Designing a minibinder against a galactitol-specific EIIA protein

The binder covers a largely helical surface of the PTS system galactitol-specific EIIA component (Gat family) from Pasteurellaceae, where nonpolar side chains lie among charged and polar ones. The binder is a helical protein of 76 residues.

Target sequence: MVSEILIKTGISFENYSEALNHIADELIAKGFVKESYRDAVFAREANFPTGIQLEEHSVAIPHCEAEHSIKPAIYFIRPDKTLVVNRADDDGTVDAEILMALVVTNPQQQLRLLRTLFGKLQDNSFVTQLLSIQESDLSEFLKQHFEI

Starting binder: GEREEIYKKLEKILKKARNGDDEEEILDALLKFLKQVDKDDRIKVVALAYEELIFKGFSRSFLSRFEEEFEEFLEE

Predicted structure:
Amino acid sequence: MVSEILIKTGISFENYSEALNHIADELIAKGFVKESYRDAVFAREANFPTGIQLEEHSVAIPHCEAEHSIKPAIYFIRPDKTLVVNRADDDGTVDAEILMALVVTNPQQQLRLLRTLFGKLQDNSFVTQLLSIQESDLSEFLKQHFEI
Amino acid sequence: GEREEIYKKLEKILKKARNGDDEEEILDALLKFLKQVDKDDRIKVVALAYEELIFKGFSRSFLSRFEEEFEEFLEE
Repeated sequence: MVSEILIKTGISFENYSEALNHIADELIAKGFVKESYRDAVFAREANFPTGIQLEEHSVAIPHCEAEHSIKPAIYFIRPDKTLVVNRADDDGTVDAEILMALVVTNPQQQLRLLRTLFGKLQDNSFVTQLLSIQESDLSEFLKQHFEI
Repeated sequence: GEREEIYKKLEKILKKARNGDDEEEILDALLKFLKQVDKDDRIKVVALAYEELIFKGFSRSFLSRFEEEFEEFLEE
């Protein structure tokens, strides 16, 4: 089911760890996740990396088990510089241009959200729009695609 | 802990795919493993397995077969 959409563009991170800490700080502070989310998202990324090489772009989808969530959210981040993220499908890395942190309260909802998201990511024009739409329009754009 | 053991077993099954095992053997191994998981944890482990299949780039047809086997867990 649909979540609140949080947006950040124009932000720079030294590395992916800094980005994950920022995501945790914001989601904890705003009441979307428990304090346990921070360690959980780092552990999940270490065990099951989320960097994805798409047709022309790369993204990361940090997430963890639903038990660490309080209420659903998607935190979309378009950083100023790409971030090196371990690949999900092999041992290498990608230069992620978009981070989409997913917060779900229910494993079934997580499955549906991920299936929807991956289907849309296969469309390069969708990814190009995520990279080009101005910040003030991103929330509405994402809501239209994810039934929020 | 128990969660870490589940993750390790799942990772082993998915690594067989990387080593050239065909999709039918992988699906069979996944079905056997997931049906042995305690019912209280099963939906979470099925969700993790499905996520990993997506992230590792398994074919659309394989994902559909997985979904059919675990349709009840994709229900709200």

All structures and outcomes here are computed from models of the interface, and none is measured. Each variant is compared with the parent sequence, the best design up to that point. Its mutations carry forward only if it brings a predicted gain.

1. Q: Binder Ile43, in helix 3, packs against target Gln108. What does I43Q do? A: It gives a predicted gain and enters the parent sequence. Gln43 makes no steady target contact, so the contacts do not explain the improvement. A polar amide may simply suit this edge of the interface better than a hydrocarbon.

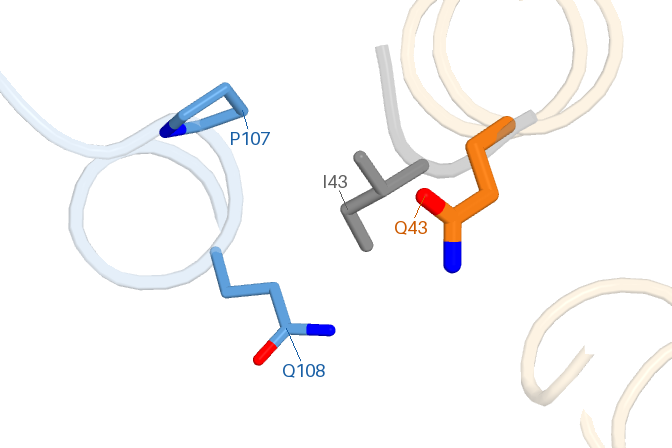
Close-up of I43Q near target Pro107 and Gln108, with the old side chain gray, the new one orange and target residues blue. In every panel, a dashed line is a polar contact in that particular model; the text follows the consensus of the predictions, so the two can differ.

2. Q: In binder helix 3, Ala47 grazes target Leu111, while Leu48 and Glu52 rest on target Phe48. How do A47F, L48V and E52F fare together? A: The result is a predicted loss. Phe47 reaches target Pro107, Gln108 and Leu111, and the other two still meet the target's Phe48. However, binder Arg3 loses a salt bridge and binder Lys56 a hydrogen bond, which may outweigh the added packing.

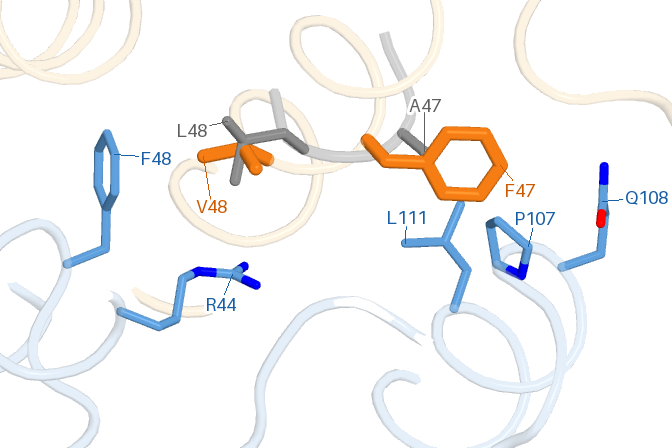
Close-up of A47F and L48V with target Arg44, Phe48, Pro107, Gln108 and Leu111.

3. Q: Binder Phe55, in helix 3, sits in a pocket of target Thr50, Ile52, Ile61, His63, Ala88, Leu114 and Phe118. Binder Glu67, in helix 4, pairs with target Arg115. What follows from F55Y and E67M? A: A predicted loss. Tyr55 no longer touches Thr50, His63 or Leu114, and Met67 gives up the salt bridge. Either a hydroxyl in a mostly nonpolar pocket or the missing charge could be responsible.

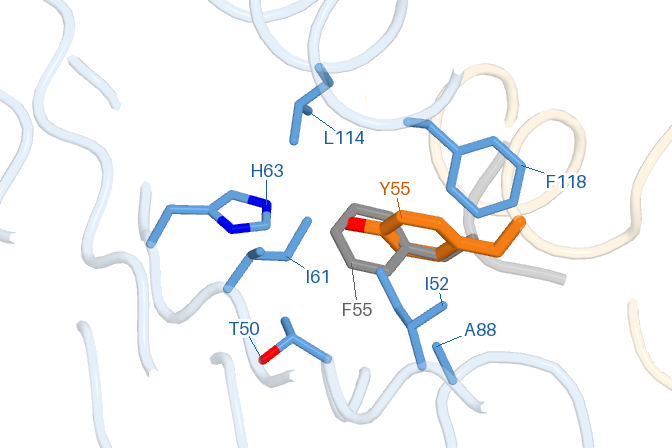
Close-up of F55Y with target Thr50, Ile52, Ile61, His63, Ala88, Leu114 and Phe118.

4. Q: Binder Glu51, in helix 3, forms a salt bridge with target Arg44, hydrogen-bonds to His63 and Gln110, and packs on Gln110, Leu111 and Leu114. Binder Ile54 touches target Phe118. What about E51D with I54L? A: The prediction is essentially unchanged, so the parent sequence stays. The shorter Asp51 keeps the polar bonds but leaves both target leucines, while Leu54 picks up Leu114, possibly compensating.

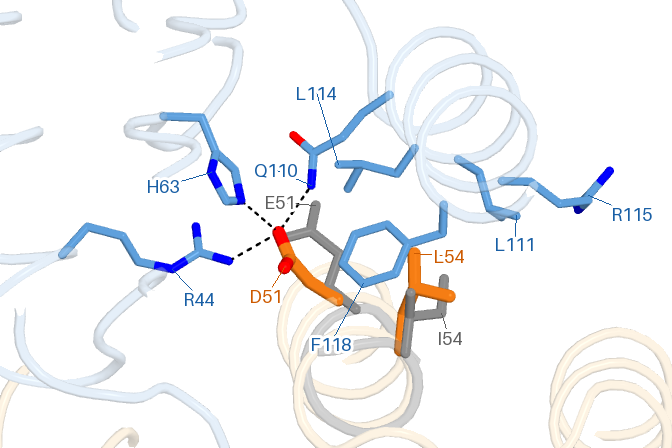
Close-up of E51D and I54L with target Arg44, His63, Gln110, Leu111, Leu114 and Phe118.

5. Q: Binder Leu48 and Glu52 both lie against target Phe48. What happens with L48E and E52F? A: The pair brings a predicted loss. Binder Glu48 forms a salt bridge with target Arg44, and binder Phe52 finds no steady partner. Neither now covers the target's Phe48 ring, and the new charge pair probably cannot make up for that.

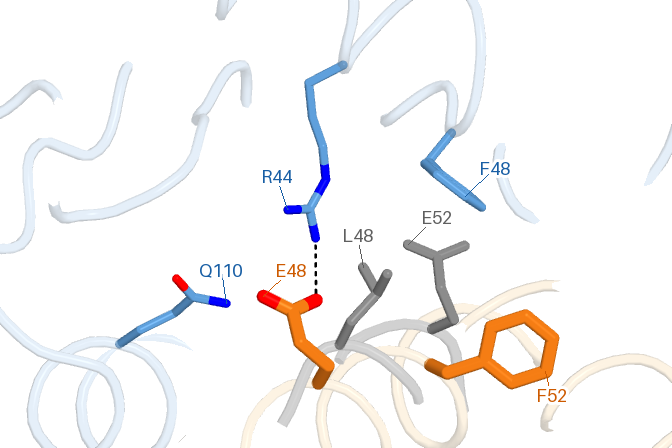
Close-up of L48E and E52F with target Arg44, Phe48 and Gln110.

6. Q: Binder Glu11, in helix 1, and Glu52 touch target Phe48, and binder Ile54 touches target Phe118. How does the combination E11R, E52D and I54E do? A: It comes out as a predicted loss. Arg11 and Glu54 keep those aromatic partners, but Asp52 only brushes target Ala88. Likely costs are reduced cover of Phe48 and a carboxylate against Phe118, though the variant cannot separate them.

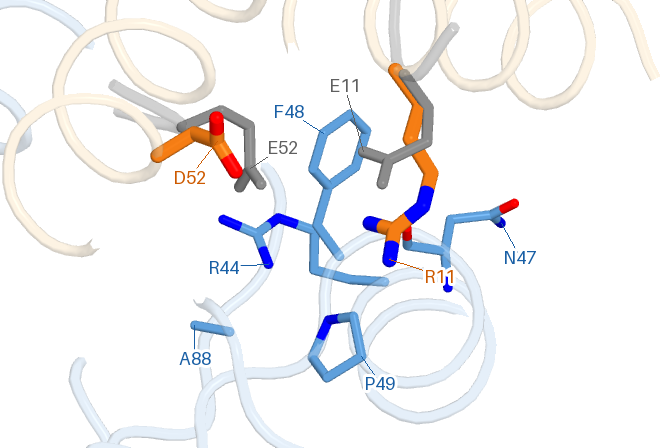
Close-up of E11R and E52D with target Arg44, Asn47, Phe48, Pro49 and Ala88.

7. Q: Binder Glu11 leans on target Phe48, and binder Glu51 bonds to target Arg44, His63 and Gln110 beside Leu111 and Leu114. What do E11K and E51T do? A: They yield a predicted gain, and both join the parent sequence. Lys11 hydrogen-bonds to target Asn47 and packs on Asn47 and Phe48. Thr51 retains just the Gln110 bond and Leu114 contact, so the Arg44 salt bridge is dispensable here. The new bond may help, as may removing a partly buried charge.

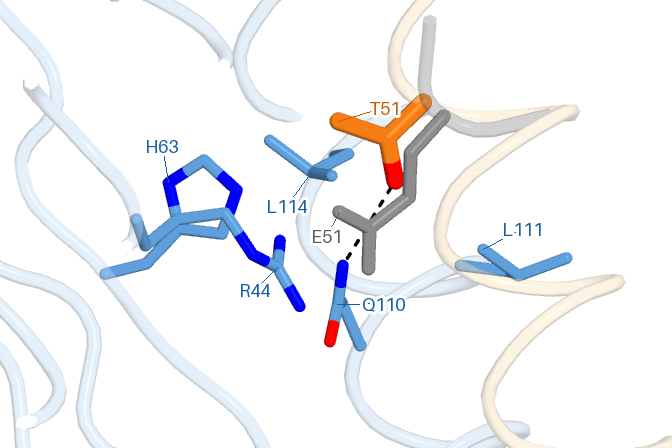
Close-up of E51T with target Arg44, His63, Gln110, Leu111 and Leu114.

8. Q: Binder Lys44, in helix 3, pairs with target Glu67, and binder Phe55 occupies its pocket. What is the effect of K44T and F55W? A: The models give a predicted loss. Thr44 touches target Glu65 but forms no salt bridge, and Trp55 misses target Thr50 and His63. The larger ring may sit less well, or the lost charge pair may be the cost.

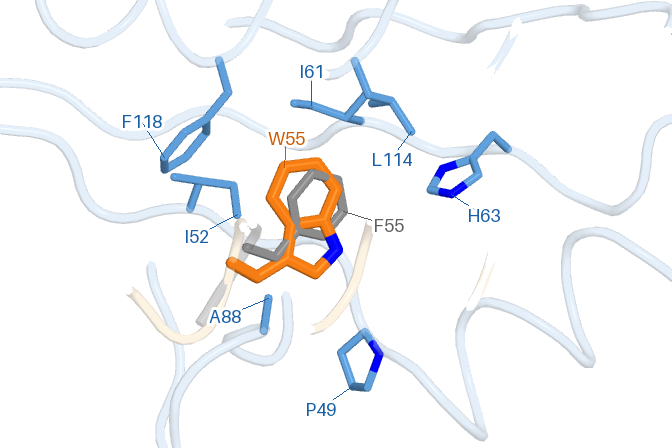
Close-up of F55W with target Pro49, Ile52, Ile61, His63, Ala88, Leu114 and Phe118.

9. Q: Binder Leu48 packs on target Arg44 and Phe48, while binder Ser64, in helix 4, has no steady contact. What comes of L48I and S64D? A: A predicted gain carries both forward. Ile48 adds target Glu65 to its contacts, and Asp64 forms a salt bridge with target Arg115. Binder Tyr7 also packs more widely. Closer fit and the added charge pair are both plausible causes.

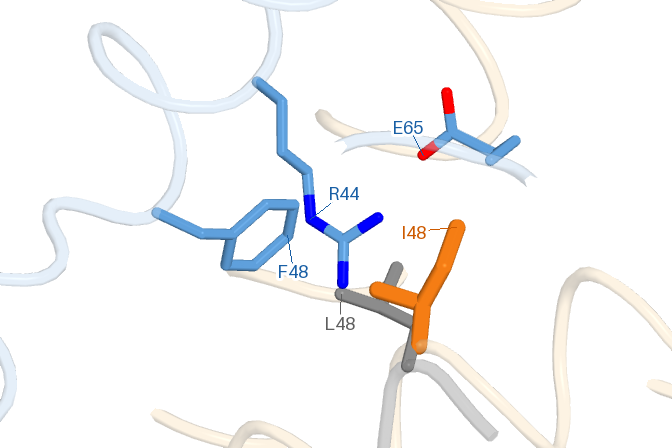
Close-up of L48I with target Arg44, Phe48 and Glu65.

10. Q: Binder Tyr7, in helix 1, lies across target Ala43, Arg44, Asn47, Phe48 and Glu65, hydrogen-bonding to the last. Binder Phe55 sits in its pocket. How do Y7I and F55L fare? A: Together they produce a predicted loss. Ile7 keeps only target Asn47 and Phe48, and Leu55 only target Thr50. These smaller side chains apparently cannot span the surfaces that the rings cover.

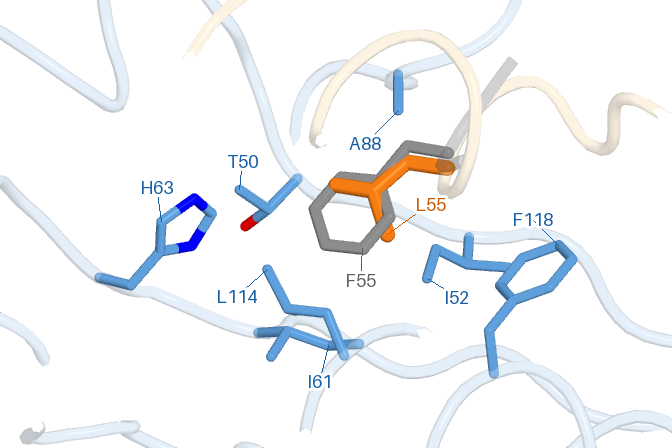
Close-up of F55L with target Thr50, Ile52, Ile61, His63, Ala88, Leu114 and Phe118.

11. Q: Binder Gln43 now touches target Pro107. What does the reversion Q43I do? A: It registers a predicted loss. Ile43 contacts both Pro107 and Gln108 of the target, yet binder Tyr7 loses packing on target Ala43, Arg44 and Glu65. Glutamine thus outperforms isoleucine in two backgrounds, showing that more local contact need not improve the whole interface.

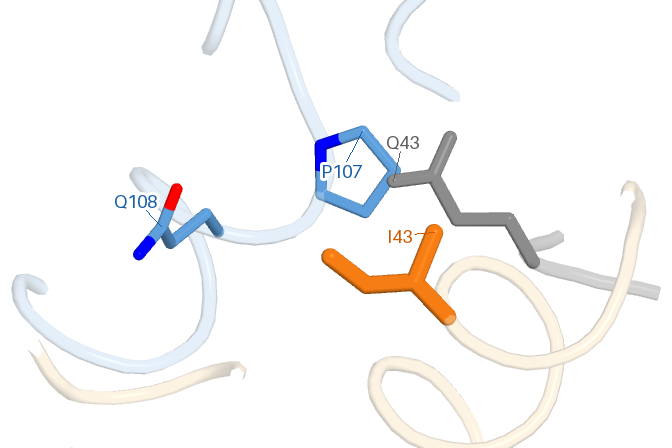
Close-up of Q43I with target Pro107 and Gln108.

12. Q: Binder Leu63, in helix 4, packs against target Arg115. What happens with L63K? A: This single mutation causes a large predicted loss. The binder shifts on the target, Lys63 has no steady contact, and binder Tyr7 loses part of its packing. Lysine may be repelled by Arg115, or it may disturb the packing of the binder's own helices.

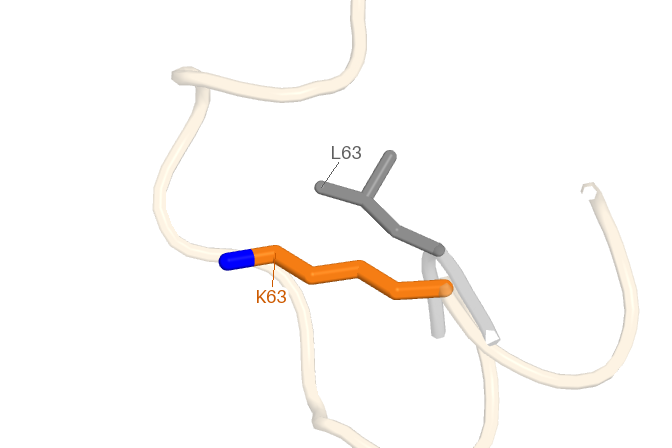
Close-up of L63K, with the parent overlaid on the variant's pose and no target residue near enough to draw.

13. Q: Binder Arg18, in a loop, grazes target Asp89, and binder Arg60, in helix 4, sits near the like-charged target Arg115. What about R18W and R60K? A: The outcome is a predicted loss. Trp18 and Lys60 only skim the same neighbours, and binder Ile48 loses target Glu65. The contacts explain little, though the variant removes a positive charge near an acid and keeps one near Arg115.

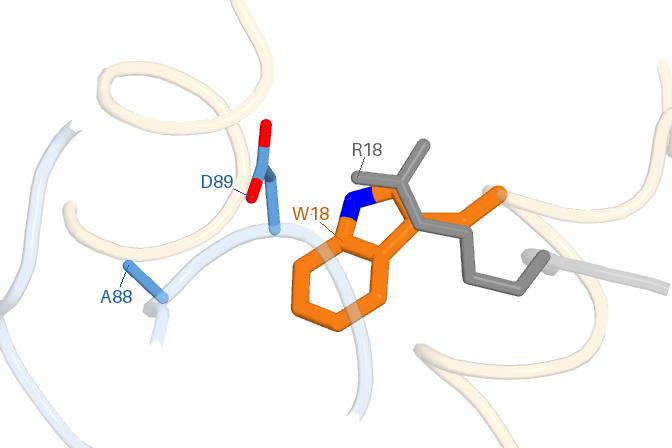
Close-up of R18W with target Ala88 and Asp89.

14. Q: Binder Thr51 bonds to target Gln110 and touches Leu114, binder Glu52 rests on target Phe48, and binder Arg60 is near target Arg115. What do T51L, E52L and R60Q do together? A: They bring a large predicted loss. The binder cannot be placed reliably, so no new contacts can be read. Leucine at 51 cannot hydrogen-bond to Gln110 as glutamate, aspartate and threonine do, but that is only one possible cause.

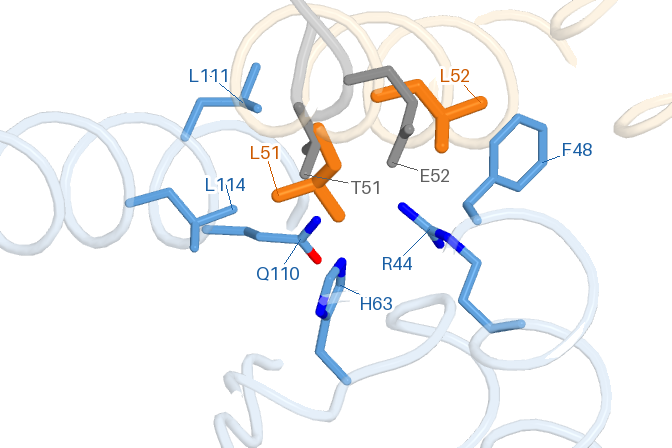
Close-up of T51L and E52L, overlaid on the parent's pose, with target Arg44, Phe48, His63, Gln110, Leu111 and Leu114.

15. Q: Binder Tyr7 spans the target patch around Phe48 and Glu65, and binder Leu63 meets target Arg115. How does Y7L with L63I perform? A: The predicted loss is large. Leu7 touches only Phe48, giving up the Glu65 hydrogen bond, and Ile63 hardly reaches Arg115. Losing the tyrosine probably matters, although isoleucine's branching next to the backbone may also suit helix 4 poorly.

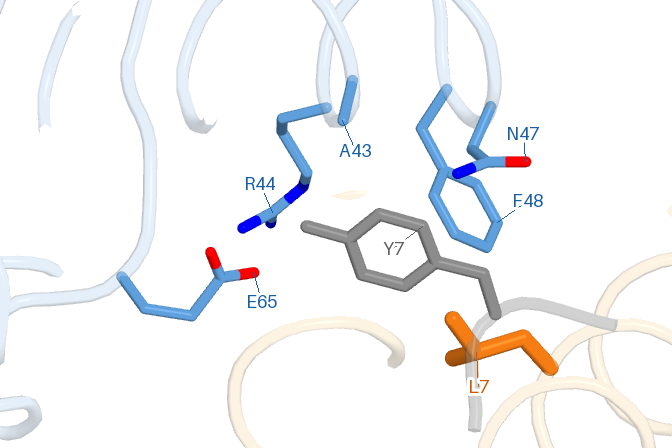
Close-up of Y7L with target Ala43, Arg44, Asn47, Phe48 and Glu65.

16. Q: Binder Ile54 packs on target Arg115 and Phe118, binder Arg60 lies near that same arginine, and binder Glu71, in helix 4, has no steady contact. What follows from I54L, R60S and E71K? A: A predicted gain takes all three into the parent sequence. Leu54 packs on target Leu114 and Phe118, Ser60 makes a backbone hydrogen bond with Arg115, and Lys71 has no steady partner. Relief of charge repulsion is a likely contributor, though no mutation is tested alone.

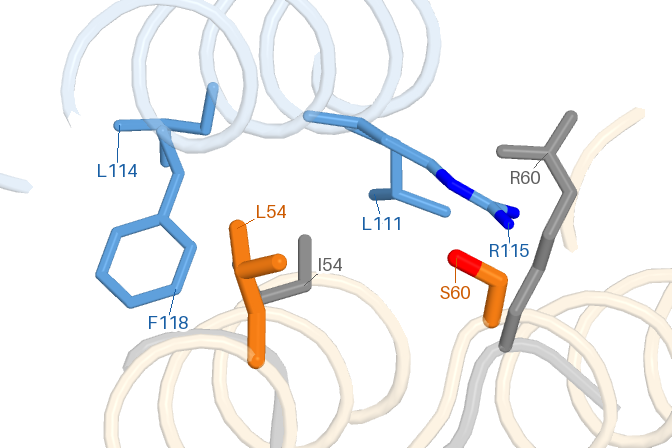
Close-up of I54L and R60S with target Leu111, Leu114, Arg115 and Phe118.

17. Q: Binder Phe55 occupies its pocket, and binder Leu63 now just brushes target Arg115. What is the effect of F55R and L63I? A: The variant shows a large predicted loss. Arg55 keeps only target Phe118, while Ile63 packs on Arg115. The mostly nonpolar pocket probably resists a charge, but L63I also appears in variant 15 and may share the blame.

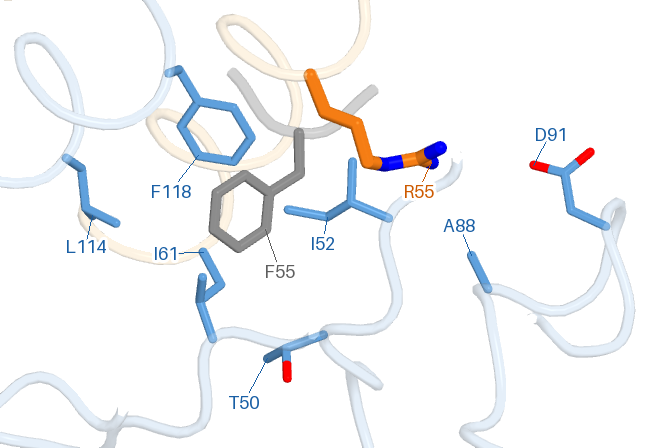
Close-up of F55R with target Thr50, Ile52, Ile61, Ala88, Leu114 and Phe118.

18. Q: Binder Ile48 packs on target Arg44, Phe48 and Glu65, and binder Glu52 on target Phe48. What do I48N and E52Y do? A: The prediction stays about level, and neither is kept. Asn48 hydrogen-bonds to Arg44 and still touches Phe48, while Tyr52 grazes target Phe48 and Ala88. Binder Lys15 gains a salt bridge with target Asp91, and binder Tyr7 loses its bond to Glu65, so the changes may cancel.

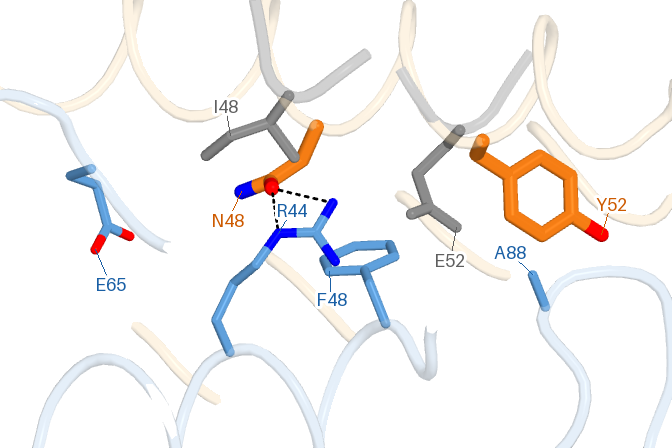
Close-up of I48N and E52Y with target Arg44, Phe48, Glu65 and Ala88.

The best design overall is variant 16, carrying E11K, I43Q, L48I, E51T, I54L, R60S, S64D and E71K. It shows a large predicted gain over the start, and its interface is modelled with confidence.

Final binder: GEREEIYKKLKKILKKARNGDDEEEILDALLKFLKQVDKDDRQKVVAIAYTELLFKGFSSSFLDRFEEEFKEFLEE

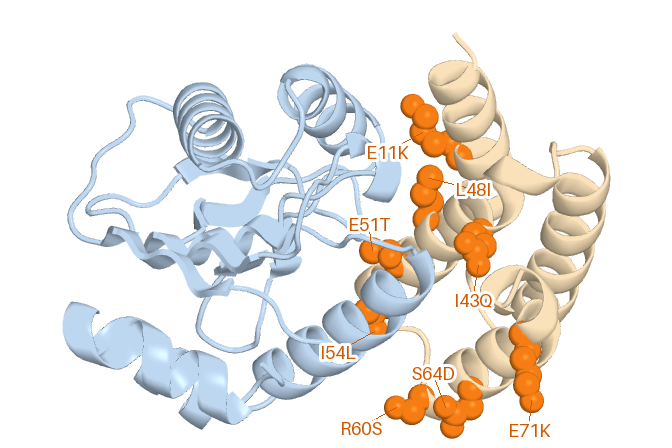
The whole final complex, with the target pale blue, the binder pale orange and side chains that differ from the start as orange spheres.

What does this target want from a binder? The predictions favor phenylalanine at binder position 55, in the pocket lined by target Ile52, Ile61, Leu114 and Phe118, with leucine beside it at 54. Around target Phe48, they favor binder Tyr7, Lys11 and Glu52, plus a side chain at 48 that keeps touching the ring, such as isoleucine. Binder position 51 suits a hydrogen-bond partner for target Gln110, and position 43 prefers glutamine to isoleucine.

Charge should complement the target: binder Asp64 and Glu67 pair with target Arg115, the small neutral Ser60 sits nearby, and binder Lys44 pairs with target Glu67. The predictions argue against lysine in place of binder Leu63, aliphatic replacements for Tyr7, and tyrosine, tryptophan, leucine or arginine at 55. Only positions 43 and 63 are tested by single mutations, so the other preferences are inferred from combinations.